Mutations in a nanobody against an Acb2/Tad1 hairpin domain-containing protein

The target was an Acb2/Tad1 hairpin domain-containing protein, or possibly one domain of it. The binding site was mostly helical, with a contribution from the C-terminal tail.

Target sequence: MDNQHRQIKGYRELNQEEIDLMNEIKAKGEEMRDLIDRVRALAEQAPAEPDAREADHPMYWVRYADGSFRSGLMYLTRAVARPTSF

Starting nanobody sequence: QVQLQESGGGLVQPGGSLRLSCAASGFTFDDYLMSWVRQAPGEGREWVSDIDGLGIVTFYADSVKGRFTIARDNVKNTLYLLMDSLKSDDTAVYYCARIEVGWDGFPDEEGIHWGQGTQVTVSS

Co-folded model of the target and the binder:
């Protein structure tokens, strides 16, 4: 993790507490990815339903959860690293 | 392949308004966070605004908050930036960007797709 913050545009040098938080965010993100992947596998097994709305498909909610969690992780890293550009 | 094409830039006087558009193709538009980023001559890229895939959550840089509005139309696969009360400091090339965020919470640089940019010039 130590050099990942240097690879992101606009990120400043971080102190040790901030580095530790970034590592914790990464670890939690990896756990969430694994959980999402397990739910995706279950959703891919679901039979198609006639006349089902999009929100009735389990994959709709998996896609939404995936995007929402990744956006949330980005906002947490922004709060810690306080980047000056994107 | 991913394509982003900005339009709507131009020359405008201070206090004026513009609407930028970004036509997206080659990917499932509503799955992705989209951003506007600008670059003034001789400067680095400056983040302007984000909108989540469903258009529910928006964020703005302090320099544009209250003057700019980000929006998306997921039926037309188009991202917008409505700019009001324009100032000379807003002069820049404006890019739309599709941002892929890794599970570590960092933007994936190889996952960032940029448009070609549209020039906005604010001068009297």

Residues are numbered sequentially along each chain, not by an antibody scheme. At the start, W103 in the nanobody's CDR3 lay among target residues including M32, F69 and L73, while CDR1 and CDR2 reached the target's R63, Y64, M74, Y75 and R78. All structures and binding outcomes here were predicted by computer, and none was measured in an experiment.

1. G105L replaced a CDR3 glycine whose backbone hydrogen-bonded to target T77. Predicted affinity decreased, and the starting design remained the parent sequence. The variant could not be placed reliably on the target, so crowding by leucine is only a possible explanation.

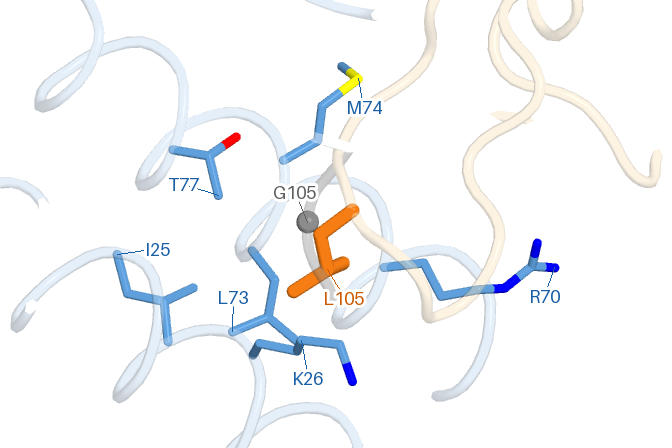
G105L near target K26, L73, M74 and T77, with the old residue in gray, the new one in orange and the target's residues in blue. Each close-up shows one of several predicted models, with close polar atoms joined by dashes; the description keeps to bonds found in a majority of the models.

2. L54M changed a CDR2 leucine resting against target Y64. Computed binding was essentially unchanged, and the mutation was not kept. Methionine also touched Y64, so either hydrophobic side chain seemed adequate, and added contacts from binder L33 and W103 brought no evident benefit.

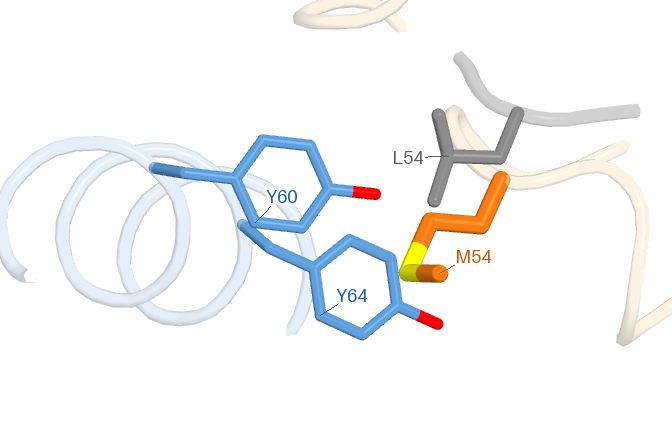
L54M beside target Y60 and Y64.

3. D50S and V101I came together. In CDR2, D50 had formed a salt bridge with target R78; in CDR3, V101 had touched target R70 and M74, with a backbone hydrogen bond to R70. The variant was superior by the score and became the parent sequence. S50 met target F86, and I101 reached it too while keeping valine's contacts. Elsewhere, new contacts included a salt bridge from binder E109 to target K9. Better enclosure of F86 may have helped, but this variant did not separate the two mutations.

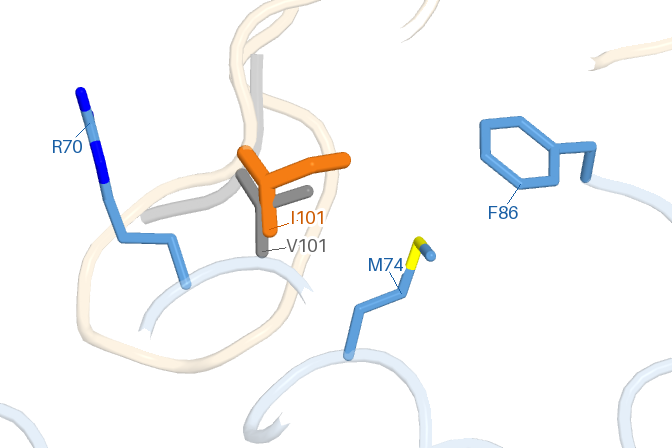
V101I with target R70, M74 and F86.

4. I99Y altered a CDR3 isoleucine that touched target F86. Predicted affinity increased, and the tyrosine was carried forward. It also lay against F86, suggesting that an aromatic partner suited that ring. Binder W47 gained target S85, binder D52 hydrogen-bonded to target Y75, and binder F59 switched from target Y75 to R78. These shifts may have contributed, although the E109 salt bridge was lost.

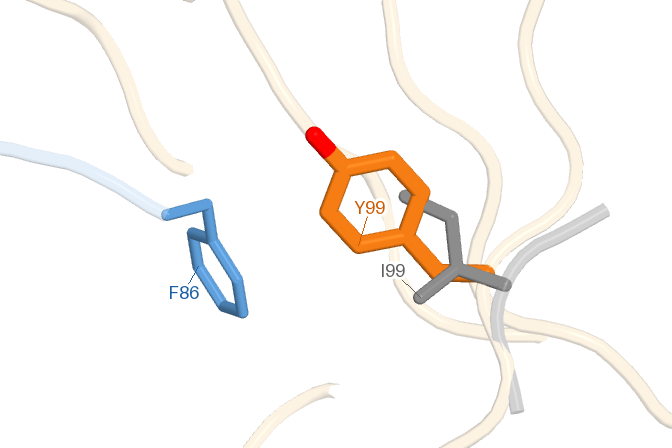
I99Y next to target F86.

5. S50D put aspartate back in place of the serine touching target F86. The result was a large predicted loss, so serine stayed. The salt bridge to target R78 returned, but binder L33, W47 and D52 lost their respective contacts with target F86, S85 and Y75. This isolated the value of serine in this background. Burying a carboxylate probably cost more than the salt bridge repaid.

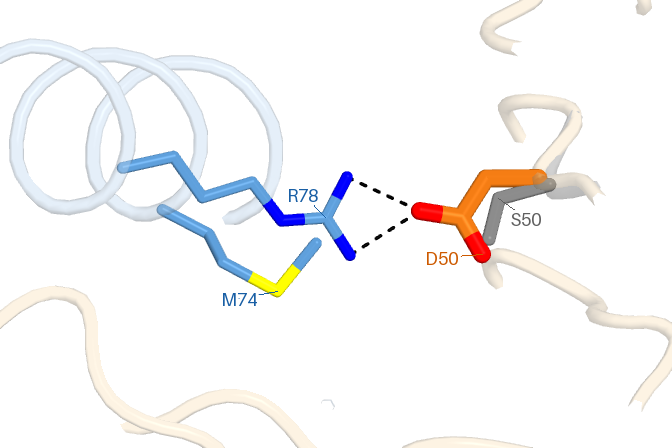
S50D near target M74 and R78, with the earlier binder superimposed on the new pose.

6. I101Y enlarged the isoleucine, which now touched target R70 and M74. Computed binding went down sharply, and the variant was dropped. Tyrosine kept the backbone hydrogen bond to R70 and touched target M74 and F86, but no longer nestled against R70. Binder D52, F59 and P107 also lost contacts, as though the ring had disturbed the surrounding fit.

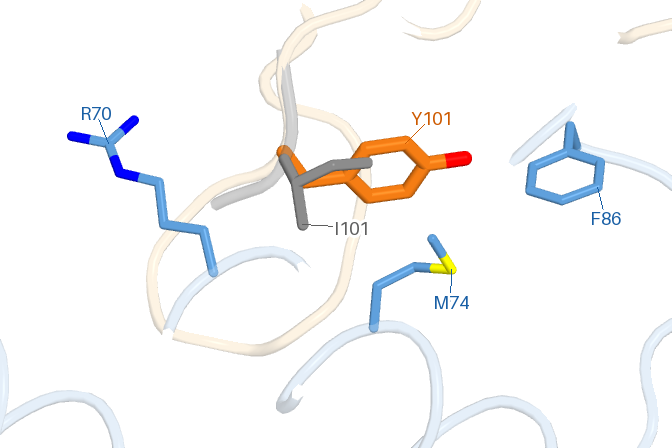
I101Y among target R70, M74 and F86.

7. D31W and I101Q replaced the CDR1 aspartate paired with target R63 and the isoleucine against target R70 and M74. The pair was predicted to be very damaging and was discarded. W31 touched target Y60 and R63 without a salt bridge, while Q101 kept isoleucine's contacts and added target S71. The lost charge pair, a polar amide in a hydrophobic spot, or both could have been responsible.

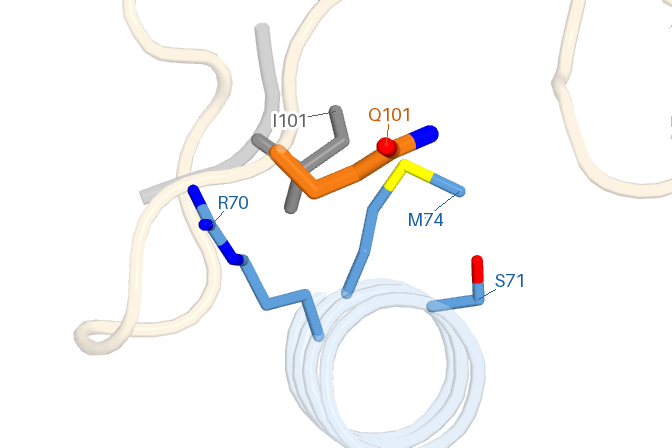
I101Q with target R70, S71 and M74.

8. G102D put a charge on a CDR3 glycine that only grazed target R70. Predicted affinity hardly moved, and glycine was retained. The aspartate found no lasting partner on the target, perhaps because it faced solvent.

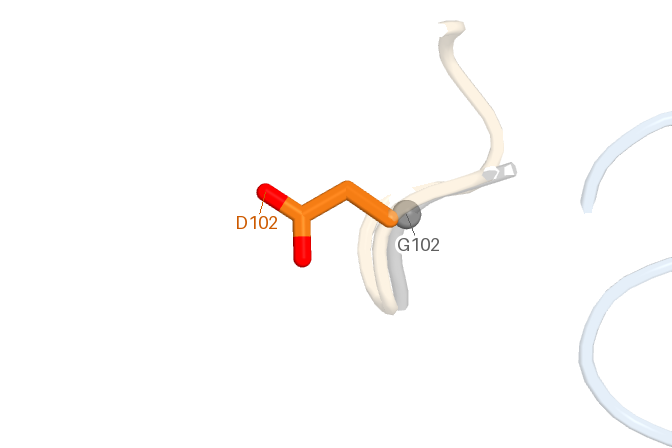
G102D, with no target residue near enough to be drawn.

9. I101P substituted proline for the isoleucine contacting target R70 and M74. This variant was far inferior by the score and was set aside. Proline kept those contacts, including the backbone hydrogen bond, and added target S71, but binder D52 lost target Y75 and binder P107 lost target F86. Together with the tyrosine result, this suggested that the position depended on shape as well as hydrophobicity; proline may also have strained the loop.

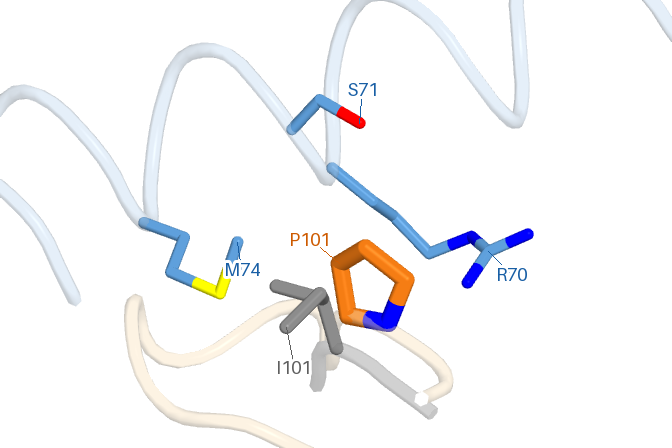
I101P beside target R70, S71 and M74.

10. D52R reversed the charge of the CDR2 aspartate hydrogen-bonded to target Y75. Predicted affinity decreased greatly, and aspartate stayed. No dependable model of the complex emerged, so contacts could not explain the loss. A long cationic side chain may have been a poor match for this arginine-rich surface.

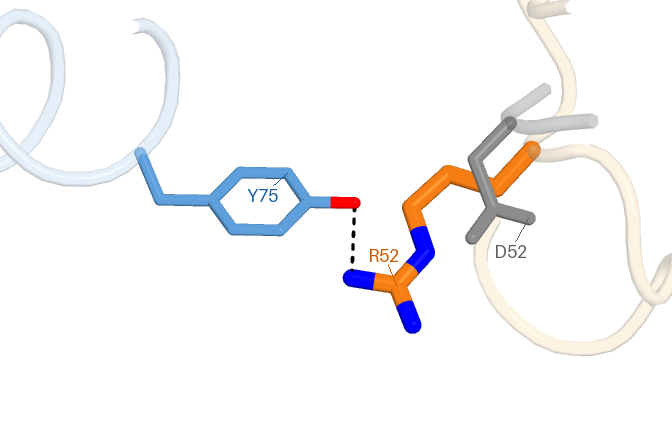
D52R and target Y75.

11. G102Q again changed the glycine that brushed target R70. The mutation was predicted to be tolerated, without a gain, and was not adopted. Glutamine made similarly marginal contact, consistent with a position at the edge of the interface.

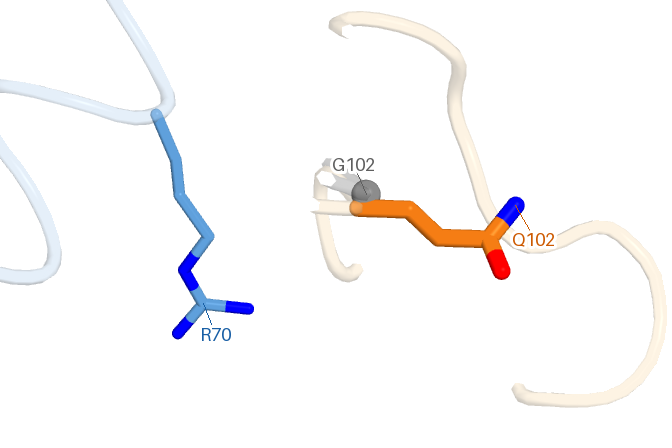
G102Q near target R70.

12. L33W enlarged a CDR1 leucine lying against target M74 and F86. Computed binding went up, and this variant became the parent sequence. Tryptophan kept both contacts, reached target Y75 and hydrogen-bonded to target S71, while binder P107 gained target M74. The indole probably helped by offering both a broad surface and a hydrogen-bond donor. The bond from binder D52 to Y75 disappeared here too, so its loss alone was unlikely to explain the earlier setbacks.

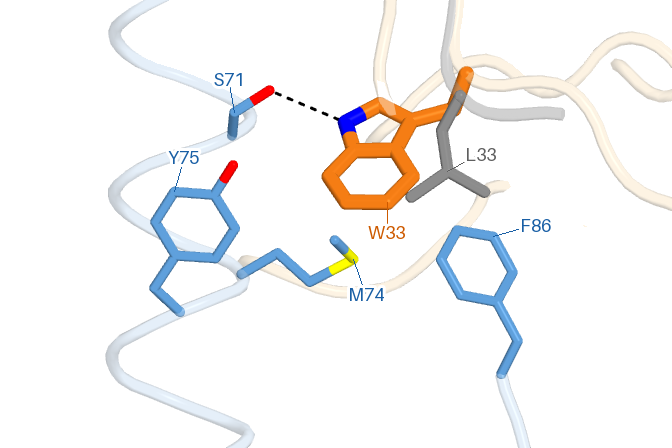
L33W among target S71, M74, Y75 and F86.

13. W103Y and G105S changed CDR3 together. W103 had sat among target G29, M32, R33, I36, D66, F69, R70 and L73, and the G105 backbone had bonded to target T77. A large predicted loss followed, and neither mutation was kept. Y103 hydrogen-bonded to D66 but no longer reached I36. S105 touched L73 and bonded to T77, while binder D104 lost target K26. Poorer filling of the pocket or displacement of the loop by serine may have outweighed the new bonds; the effects could not be separated.

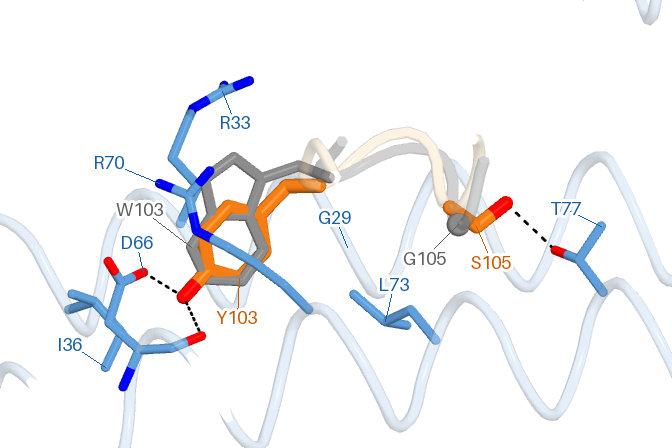
W103Y and G105S with target residues including I36, D66, L73 and T77.

14. Y99W and F106W enlarged two CDR3 aromatics, the first touching target F86 and the second target H5, M22 and T77. Computed binding stayed about level, and the parent sequence stood. W99 remained against F86, while W106 exchanged H5 for target Y11 and A81. Both sites apparently accommodated a larger ring, although opposing effects could have cancelled.

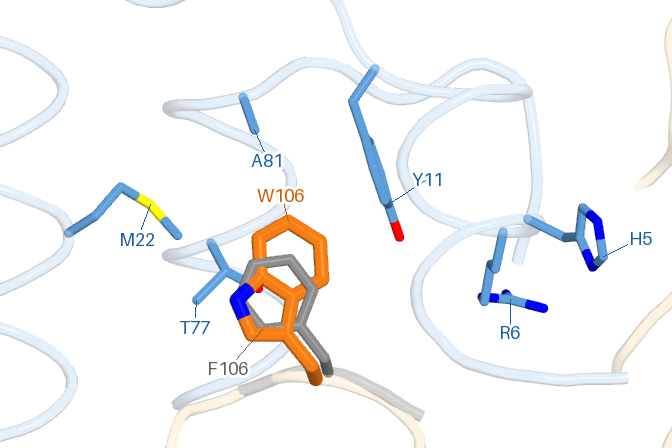
F106W near target H5, Y11, M22, T77 and A81.

15. P107F replaced a CDR3 proline touching target M74 and F86. The variant was inferior by the score and was not retained. Phenylalanine reached the same residues, but binder F59 lost target R78 and binder Y99 lost F86. The bulkier ring may have displaced its neighbors, or proline may have been holding the loop in shape.

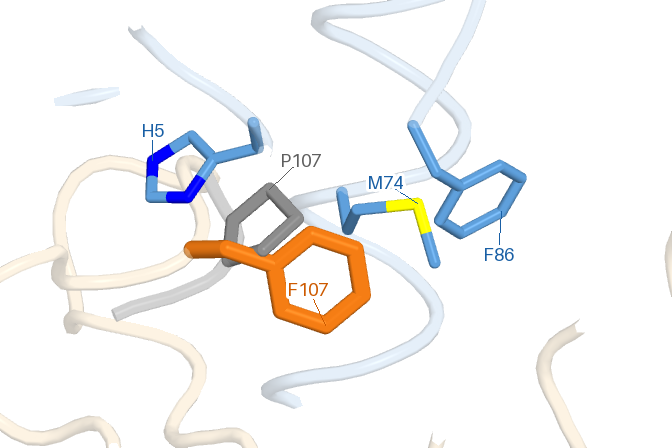
P107F with target H5, M74 and F86.

16. Y99W, now alone, changed the tyrosine against target F86. Predicted affinity was about the same, so tyrosine stayed. Tryptophan preserved that contact, and binder F106 additionally touched target I8. Either aromatic seemed to serve, which suggested that F106W had also been roughly neutral.

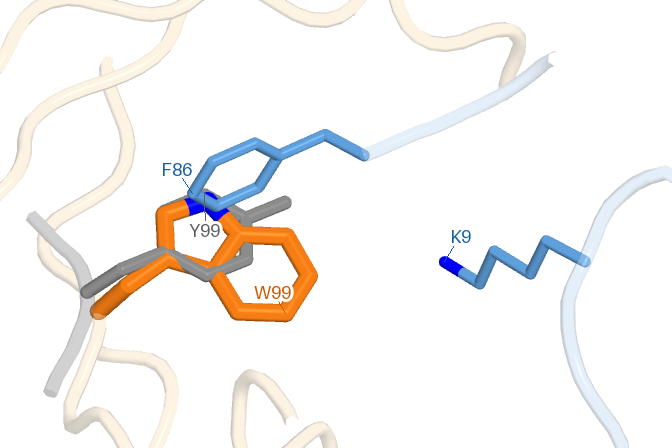
Y99W beside target K9 and F86.

The best design was variant 12, carrying L33W, D50S, I99Y and V101I. It was far superior to the starting nanobody by the score, and its interface was modelled with confidence.

Final sequence: QVQLQESGGGLVQPGGSLRLSCAASGFTFDDYWMSWVRQAPGEGREWVSSIDGLGIVTFYADSVKGRFTIARDNVKNTLYLLMDSLKSDDTAVYYCARYEIGWDGFPDEEGIHWGQGTQVTVSS

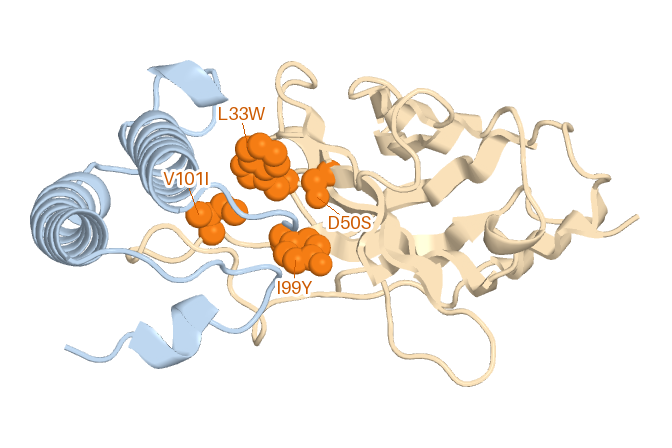
The final complex, with the target in pale blue, the nanobody in pale orange and the side chains that differ from the start as orange spheres.

Overall, the predictions favored a largely hydrophobic enclosure around target M74 and F86. On the binder, this meant tryptophan at 33, which also bonded to target S71, tyrosine or tryptophan at 99, isoleucine at 101, proline at 107 and a small, neutral serine at 50, supported by W47 and F59. The favored design also kept W103 between the target's helices, G105 against target T77, an aromatic at 106, aspartate at 52 and D31 paired with target R63, though W103 and D31 were never changed alone. Binder positions 54 and 102 tolerated the substitutions tried. The predictions argued against aspartate at 50, arginine at 52, tyrosine or proline at 101, leucine at 105 and phenylalanine at 107, and against gaining a salt bridge or hydrogen bond at the expense of the surrounding fit.